# Editing an antibody Fv against nucleotide pyrophosphohydrolase

Target, nucleotide pyrophosphohydrolase: MEQLINNIEQWSTERGLHEGSPIRQFDKLVEEFGELVKGQNKQDKEMIKDSVGDMFIVLTIMVQQIKKIMKIEDSDPLMQSAVIFSYILRDVELNTVDYILTLGELGDKLLVFTEERTDLVSLSYILTKITDLIALLDVTAHFNNTDIKTCVQQAYDEIKNRKGKIIDGKFIKEADL

Starting Fv, numbered sequentially along each chain: VH: QVQLQQPGTDLVKPGASVKLSCKASGYLSEYQYFHWVKQRPGQGLEWIGNILVRKGYTNQNEKFKNKATLTVDKSSSTAYMHLSSLTSEDSAVYYCAIYQGARSYWGQGTTLTVSS VL: DIVMTQSQKFMSTSVGDRVSVTCKASQNIEDKVAWYQQKPGQSPKALIYSADFRLSGVPDRFTGSGSGTDFTLTISDVQSEDLTEYFCEQYYTKLSTFGGGTKLEIK

Folding the sequences together gives this model.
């Protein structure tokens, strides 16, 4: 997982995505969650796995953006730290409501973080919610006979040569420019 | 930030039961586990088990299956460990711990003494 | 159960030295090892997760290493406050276990 996170961060940095807005990144996170739910409704295991991987990548980039705002060194393994403290909830059936509650709390704290300037208390709260989301993603992967690392590896492999740039805090593919 | 509050000491007689508490103050995520650890005097750390705040789901060391029962009150952010049929071997410091926000938080421990 | 073995119960060292505390797992546990420091009369403090990931607020002189079955906590430039007890823990399974502990003493 550490190497995957490093690869995603490097990919993002090369494309300037780490300089984007955490609030805009949250919009992307909600969009990917919508695709996760769509995959669940269709019983489309591949769509579910793709969404798990994509959400993890979105969270990784969000943590980079937070590090830039906080003036935390790029070498600081903040995302790996959040992953290490994600609990394995695999035997606990969780649902869309658990995701919505967690996303709602994350979004609320991201607004406070961006509006009231940064502090360590807000950062700790945001990291806790990101860790909770990673744990929920792990549960989702488990109940679909896979694991979060496999989902993230697949998602990274699909994007690693993709080109584009960030506009208004969102990644725009080169084809859509 | 979270702080874990445990009673400092408890003195009980052999054969009795006791309920140890661990209260989290500050923000506690419902997707985090309370962990319980035993340490006898002059001895190492022994993991007892954990309990998920959200749904009370537990993982527990088989050694403590018939000794310890873990519960959690989500509304008060308080974990409990019930120890039954106490003997002198249960005399120990009992810690609770939580990992959240990329940090670990430990209570100060409850020193349980089982003596006549 | 996965047994975690710290073969040395006591180690002698001096302030300014480099010391290494070892821990061996009874099976391959990948990198799923944590290291803890415990001072007398205090609760344990986590230092290292994932064998080599130093937690926030932990001094740079603490370094973790190893994978599979053999793990090491290294303390460079030992300070007087470091002369205390260290435990390894595996969390490879849901049923965690601790090593027996290693006490660092003044030489």
């Amino acid at each position: 997982m550490e190497q995957l996170i490093n690869n995603i961060e490097q990919w993002s940095t090369e494309r300037g995505l780490h300089e984007g807005s955490p609030i805009r990144q949250f919009d992307k996170l909600v969009e990917e969650f919508g695709e996760l739910v769509k995959g669940q409704n269709k019983q489309d295991k591949e769509m579910i796995k793709d969404s798990v991987g994509d959400m993890f990548i979105v969270l990784t980039i969000m943590v980079q953006q937070i590090k830039k705002i906080m003036k935390i060194e790029d070498s600081d393994p903040l995302m790996q730290s959040a992953v290490i403290f994600s609990y394995i909830l695999r035997d606990v059936e969780l649902n869309t409501v658990d995701y919505i509650l967690t996303l709602g709390e994350l979004g609320d704290k991201l607004l406070v973080f961006t509006e009231e300037r940064t502090d360590l208390v807000s950062l700790s709260y945001i990291l806790t919610k990101i860790t909770d989301l990673i744990a929920l993603l792990d549960v989702t992967a488990h109940f679909n006979n896979t694991d979060i690392k496999t989902c993230v590896q697949q998602a990274y492999d699909e994007i690693k040569n993709r080109k584009g740039k960030i506009i208004d805090g969102k990644f725009i593919k080169e084809a859509d420019l | 930030q979270v702080q874990l509050q445990q009673p400092g000491t408890d003195l009980v007689k052999p054969g009795a039961s006791v309920k140890l508490s661990c209260k989290a103050s500050g923000y506690l995520s419902e997707y985090q586990y309370f962990h319980w650890v035993k340490q006898r005097p002059g001895q190492g750390l022994e993991w007892i088990g954990n309990i998920l705040v959200r749904k009370g789901y537990t993982n527990q060391n088989e050694k403590f299956k018939n000794k310890a029962t873990l519960t959690v009150d989500k509304s008060s952010s308080t974990a409990y460990m019930h120890l039954s049929s106490l003997t002198s071997e249960d005399s120990a410091v009992y810690y609770c711990a939580i990992y959240q926000g990329a940090r670990s938080y430990w209570g100060q421990g409850t020193t349980l003494t089982v003596s006549s | 159960d996965i047994v975690m073995t710290q073969s040395q119960k006591f180690m002698s060292t001096s302030v300014g030295d480099r010391v290494s505390v070892t821990c061996k797992a009874s099976q391959n546990i990948e990198d799923k090892v944590a290291w803890y420091q415990q001072k007398p009369g205090q609760s344990p403090k986590a230092l290292i997760y994932s064998a080599d990931f130093r937690l926030s607020g932990v001094p740079d002189r603490f370094t973790g290493s190893g994978s599979g079955t053999d793990f090491t906590l290294t303390i460079s430039d030992v300070q007087s406050e470091d002369l205390t007890e260290y435990f390894c823990e595996q969390y490879y399974t849901k049923l965690s276990t601790f090593g027996g502990g290693t006490k660092l003493e003044i030489k």

All structures and effects on binding are computed predictions, presumably reasonable but not measured.

## VH S29K and VH Y105E

In the starting design, the initial template, VH S29 (CDR-H1) hydrogen-bonds to target D132, while VH Y105 (CDR-H3) grazes target S124. Carrying S29K and Y105E, the binder is predicted to bind far worse than the template. No reliable pose emerges. Lysine could complement aspartate's charge, but may be too long for serine's place.

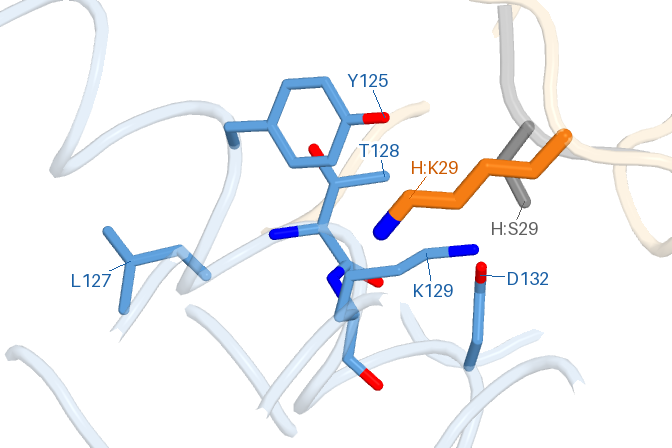
VH S29K overlaid on the template pose near target T128, K129 and D132, with the old side chain gray, the new orange and the target blue. Here and below, any dashes link polar atoms that lie close in one sampled model; some don't hold up in repeat predictions, and the text doesn't count them.

## VH Y31G and VL K94E

VH Y31 (CDR-H1) lies against target L89, L94, D98, D132 and L136 and hydrogen-bonds to D98. VL K94 (CDR-L3) forms a salt bridge with target D91. The Y31G/K94E mutant is a far worse predicted binder than the template, and its placement is uncertain. Both edits are plausible causes: glycine removes a well-packed ring, and glutamate would repel D91.

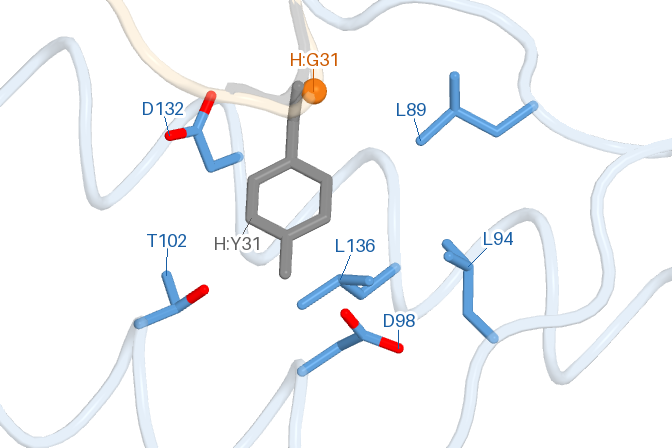
VH Y31G overlaid on the template pose near target L89, L94, D98 and L136.

## VH S29V and VH Y105W

VH S29 bonds to target D132, and VH Y105 sits at the interface margin. If S29V and Y105W are introduced, binding is expected to weaken sharply. The complex cannot be modelled with confidence. Like lysine, valine lacks the small hydroxyl that probably suits D132, although both mutants also replace Y105.

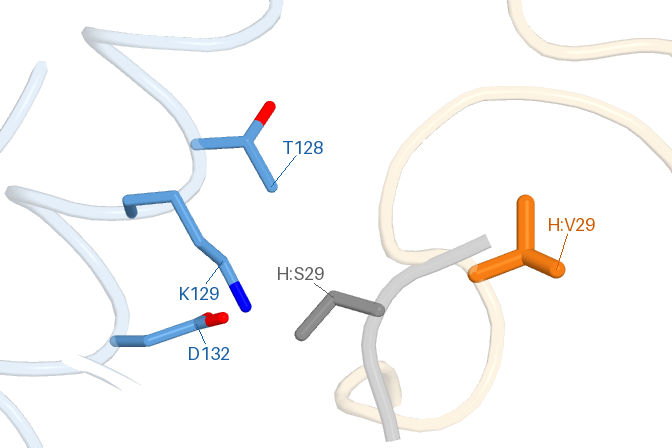
VH S29V overlaid on the template pose near target T128, K129 and D132.

## VH L52R and VH G101N

VH L52 (CDR-H2) rests on target L89 and V92, and the backbone of VH G101 (CDR-H3) hydrogen-bonds to target T128. The predicted effect of L52R with G101N is detrimental. N101 still bonds to T128, but R52 makes only glancing contact, and VH Y33 and K55 lose hydrogen bonds to the target backbone. Arginine probably suits this nonpolar patch poorly.

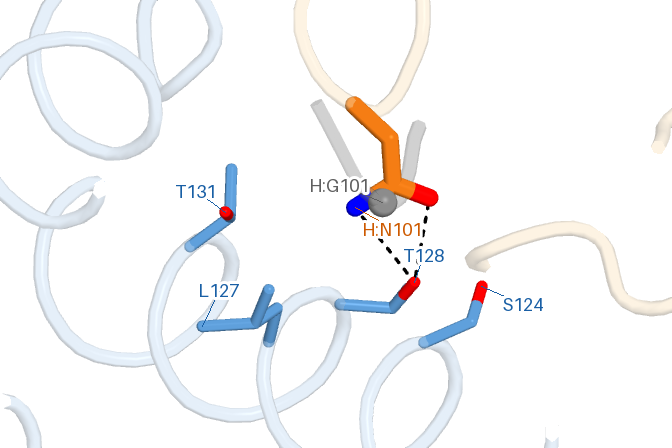
VH G101N beside target L127, T128 and T131.

## VH Y99L and VH G101Q

In CDR-H3, VH Y99 packs against target F85, near the VH G101 bond to target T128. The Y99L/G101Q change hurts predicted binding. The pose shifts, L99 finds no stable partner, and Q101 moves to target F85 and S86. The contacts gained apparently do not repay the lost aromatic packing and the displacement from T128.

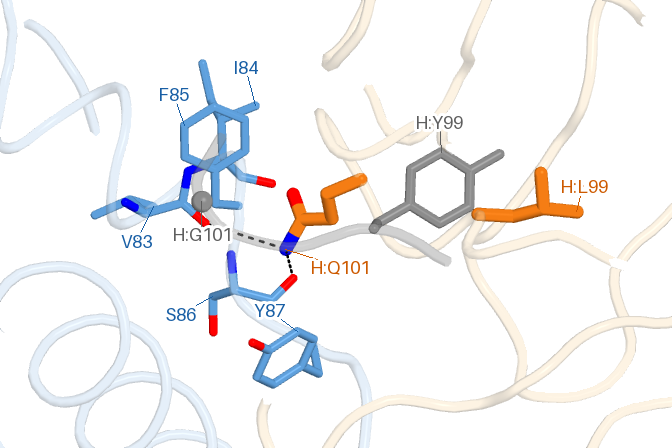
VH Y99L and G101Q near target F85, S86 and Y87, with the template overlaid on the new pose.

## VH Y31H and VL L55Q

VH Y31 combines leucine packing with a bond to target D98, and VL L55 (CDR-L2) touches target F85. Mutant Y31H/L55Q is predicted to be strongly affinity-lowering. It has no dependable pose. Histidine keeps a ring but lacks tyrosine's reach, while glutamine puts a polar group beside phenylalanine; either could be responsible.

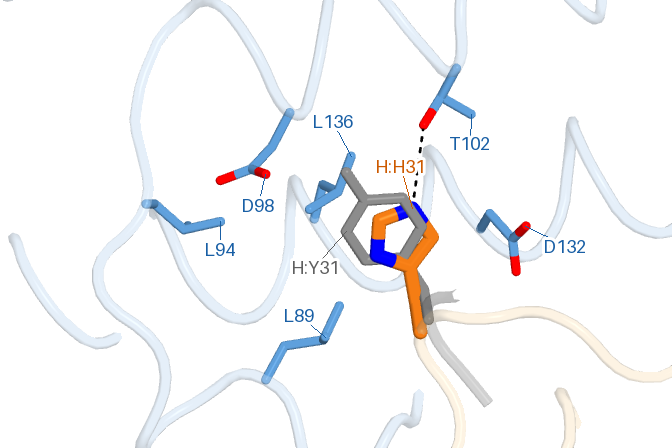
VH Y31H beside target L89, L94, D98 and L136.

## VH Y105D and VL F53P

VH Y105 only brushes target S124, whereas VL F53 (CDR-L2) covers target P77, Q80, S81 and I84. Carrying Y105D and F53P, the binder is expected to bind much worse than the template. Its position is unresolved. Losing the broad phenyl surface is a likely cost, but every Y105 replacement accompanies a large predicted loss, so that tyrosine may support the antibody's own structure.

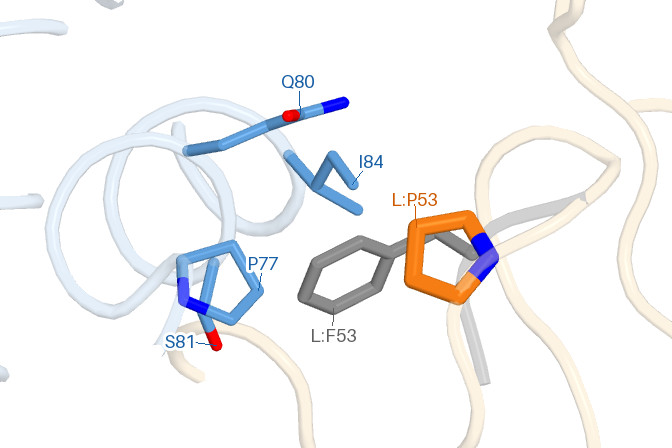
VL F53P overlaid on the template pose near target P77, Q80, S81 and I84.

## VH Q32M and VH Y99F

VH Q32 (CDR-H1) hydrogen-bonds to target D132, and VH Y99 meets target F85. The Q32M/Y99F mutant is a much poorer predicted binder than the template, with no convincing pose. Both edits remove hydrogen-bonding groups. The D132 bond may matter, though a structural role for the Y99 hydroxyl is also possible.

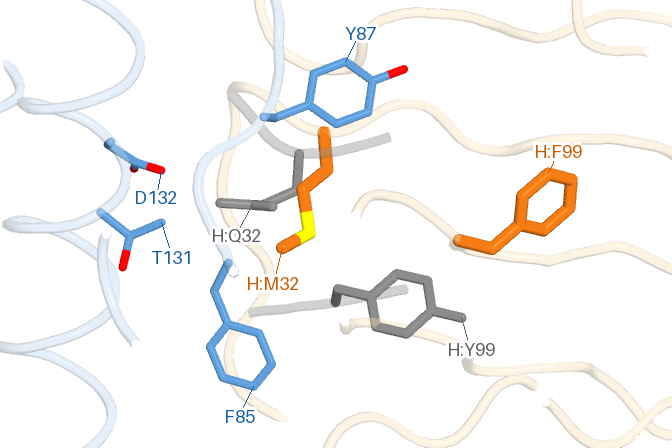
VH Q32M and Y99F near target F85, Y87 and D132.

## VH R54Y and VH A102Y

VH R54 (CDR-H2) forms a salt bridge with target D98, and VH A102 (CDR-H3) touches target S81. If R54Y and A102Y are introduced, predicted binding stays about the same. Y54 lies on target V92 and L94, and Y102 reaches target L78, S124 and L127. This packing may offset the loss of the salt bridge and of a VH K55 hydrogen bond. The template remains the starting design.

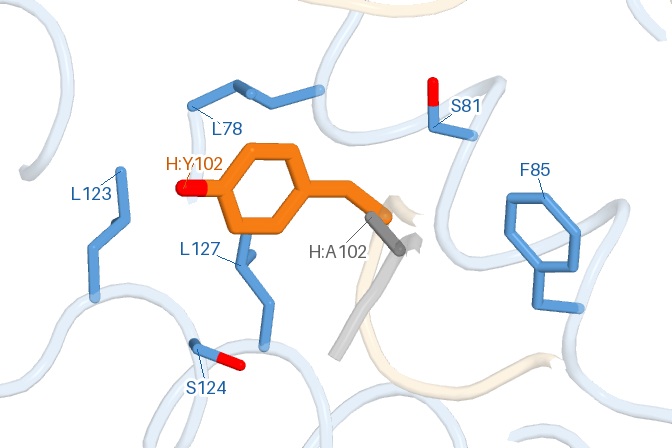
VH A102Y beside target L78, S124 and L127.

## VH G101P and VH A102P

VH G101 offers target T128 a backbone hydrogen bond, and VH A102 offers target S81 a small methyl group. The predicted effect of G101P with A102P is strongly favorable. P101 settles against target F85, L127, T128 and T131, while P102 skims F85. VH Y99 gains target I88 and VL K32 gains target Y87, although CDR-H1 loses some contacts. The prolines probably stiffen CDR-H3 while supplying compact nonpolar surface. This mutant becomes the template.

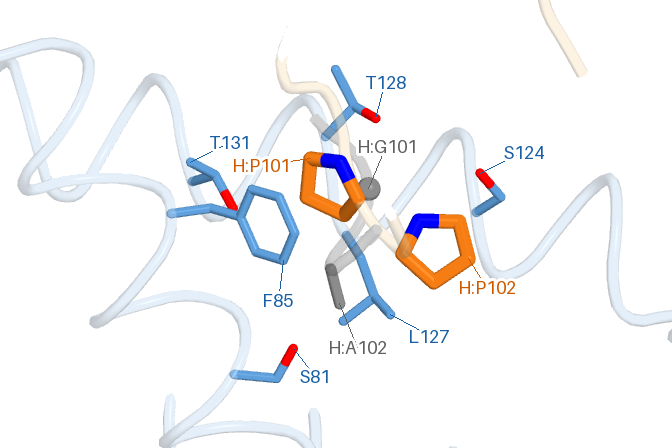
VH G101P and A102P near target F85, L127, T128 and T131.

## VH V53P and VH R54V

In CDR-H2, VH V53 has no persistent target partner, while VH R54 pairs with target D98. The V53P/R54V change severely hurts predicted binding and leaves the pose undefined. Since the R54Y mutant tolerates losing the salt bridge, charge alone is an unlikely explanation. Valine may be too short to compensate, or proline may distort the loop.

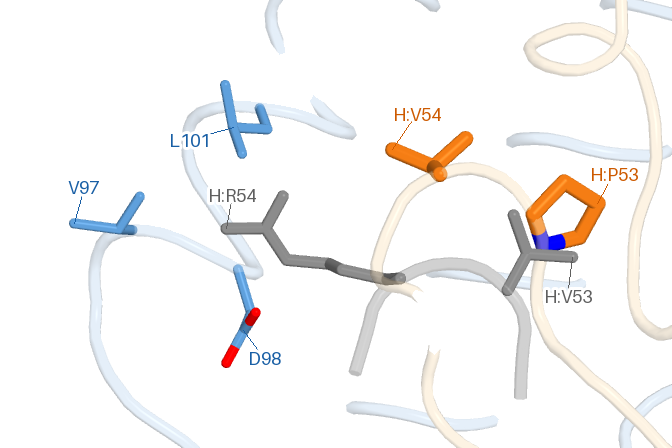
VH V53P and R54V near target V97, D98 and L101.

## VH Y33V and VH P101D

VH Y33 (CDR-H1) leans on target L89, and VH P101 fits among target F85, L127, T128 and T131. Mutant Y33V/P101D is predicted to be affinity-lowering. V33 picks up target I88, but D101 retains only a faint contact with target S81. Aspartate probably sacrifices both the rigidity and the packing of proline, consistent with the poor results for asparagine and glutamine here.

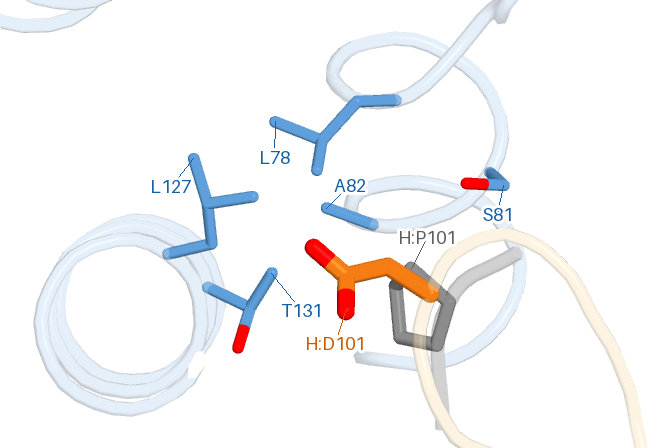
VH P101D near target S81, L127 and T131, with the template overlaid on the new pose.

## VH Y33V and VH Y57K

VH Y33 contacts target L89, while VH Y57 (CDR-H2) now scarcely reaches target E93. Carrying Y33V and Y57K, the binder is predicted to bind better than the template. V33 again meets target I88. K57 forms a salt bridge with target D91 and hydrogen-bonds to its backbone, and VH R54 gains target E93 and L94 as VH K55 loses its polar contacts.

Lysine plausibly suits this acidic loop. Because Y33V also occurs in the previous mutant, the contrast points to the partner edits, leaving valine's own contribution unknown. Both edits join the template.

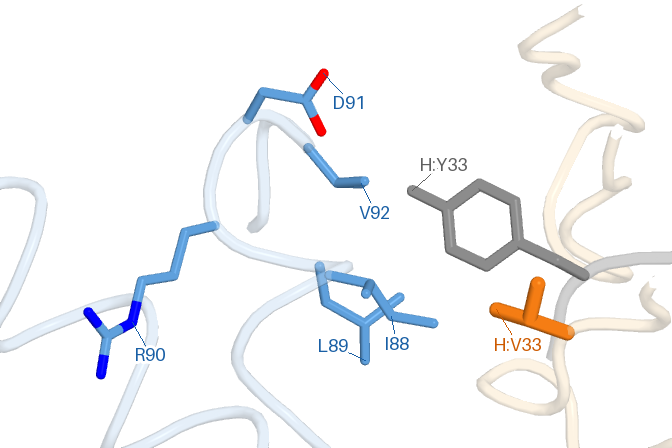
VH Y33V beside target I88, L89 and V92.

## VH Y31E and VL Y91I

VH Y31 contacts target L94, D98, D132 and L136, and VL Y91 (CDR-L3) lies against target Y87. The Y31E/Y91I mutant is a far worse predicted binder than the template. In a shifted pose, E31 sits near target E105 and D132, I91 meets target I88, and VH V33 and L52 lose their packing. Charge repulsion probably compounds the removal of the aromatic rings.

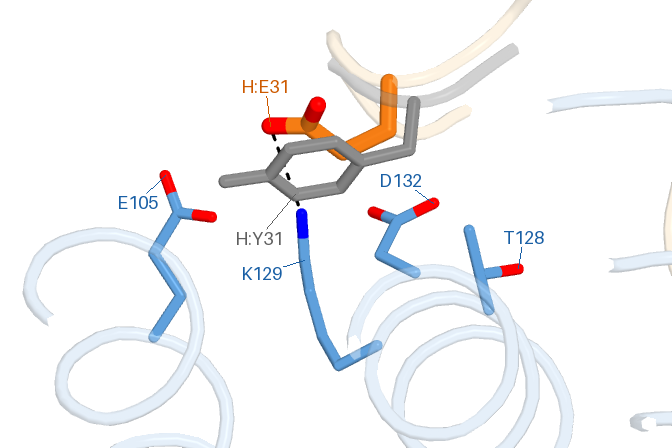
VH Y31E near target E105, K129 and D132, with the template overlaid on the new pose.

## VH Y31V and VH R103E

VH Y31 bonds to target D98 amid leucines, and VH R103 (CDR-H3) forms a salt bridge with target D76. If Y31V and R103E are introduced, binding is expected to weaken greatly. The binder moves, V31 has no lasting contact, and E103 merely grazes target F85. VH Y27 and S29 also lose contacts. Valine seems too small to replace tyrosine, and glutamate cannot pair with D76.

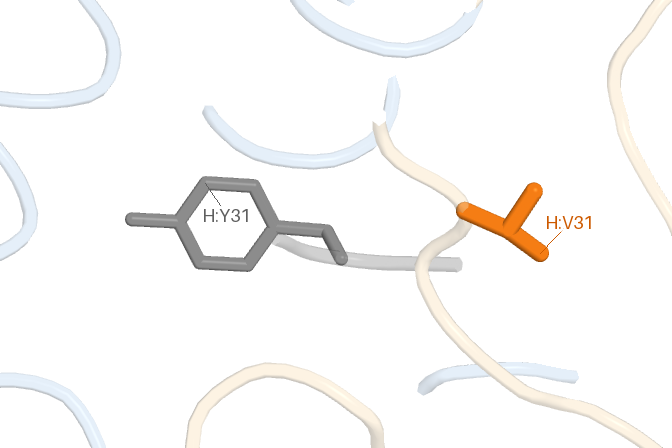
VH Y31V, with the template overlaid on the new pose and no target residue close enough to draw.

## VH K57Y and VH P102A

VH K57 binds target D91, and VH P102 now nestles against target D76, P77 and L78. The predicted effect of K57Y with P102A, both reversions, is strongly detrimental. Y57 rests on target V92, while A102 hardly reaches target F85. VH R54 loses target E93 and L94, and VL S56 loses its bond to target D76. Lost charge pairing and a looser CDR-H3 may both contribute.

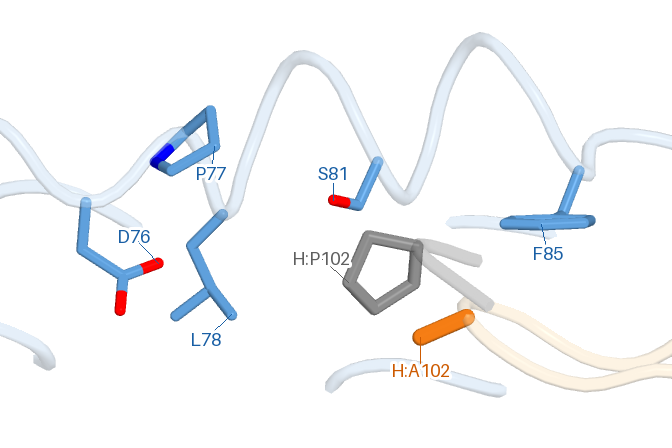
VH P102A near target D76, P77, L78 and F85.

## What the predictions favor

The best design carries VH Y33V, Y57K, G101P and A102P. It has a confidently modelled interface and far better predicted binding than the start.

Best design: VH: QVQLQQPGTDLVKPGASVKLSCKASGYLSEYQVFHWVKQRPGQGLEWIGNILVRKGKTNQNEKFKNKATLTVDKSSSTAYMHLSSLTSEDSAVYYCAIYQPPRSYWGQGTTLTVSS VL: DIVMTQSQKFMSTSVGDRVSVTCKASQNIEDKVAWYQQKPGQSPKALIYSADFRLSGVPDRFTGSGSGTDFTLTISDVQSEDLTEYFCEQYYTKLSTFGGGTKLEIK

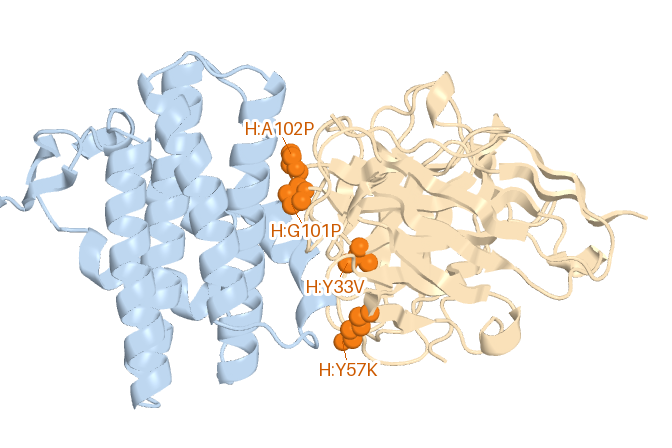
The final complex, with the target pale blue, the binder pale orange and side chains differing from the start as orange spheres.

Since every mutant pairs edits, individual preferences remain inferences. On the helical surface around target I84, F85 and Y87, the predictions favor aromatic and nonpolar side chains: VH Y99 and VL Y49, F53, L55 and Y91. They favor prolines at VH 101 and 102, against target D76–F85 and T131, and nonpolar packing from VH V33 and L52 on target I88, L89 and V92.

The target's acidic residues appear to want positive partners: VH R103 for D76, VH K57 and VL K94 for D91, and VH R54 for D98, though the last looks replaceable by aromatic packing. Target D132 is served by the small hydroxyl of VH S29. VH 31 favors tyrosine, which can pack against leucines while bonding to target D98.

The predictions argue against shrinking VH Y31, placing acidic side chains near the target's carboxylates, and putting polar side chains at VH 101. They also counsel caution at VH V53 and Y105, where little target contact does not guarantee that an edit is harmless.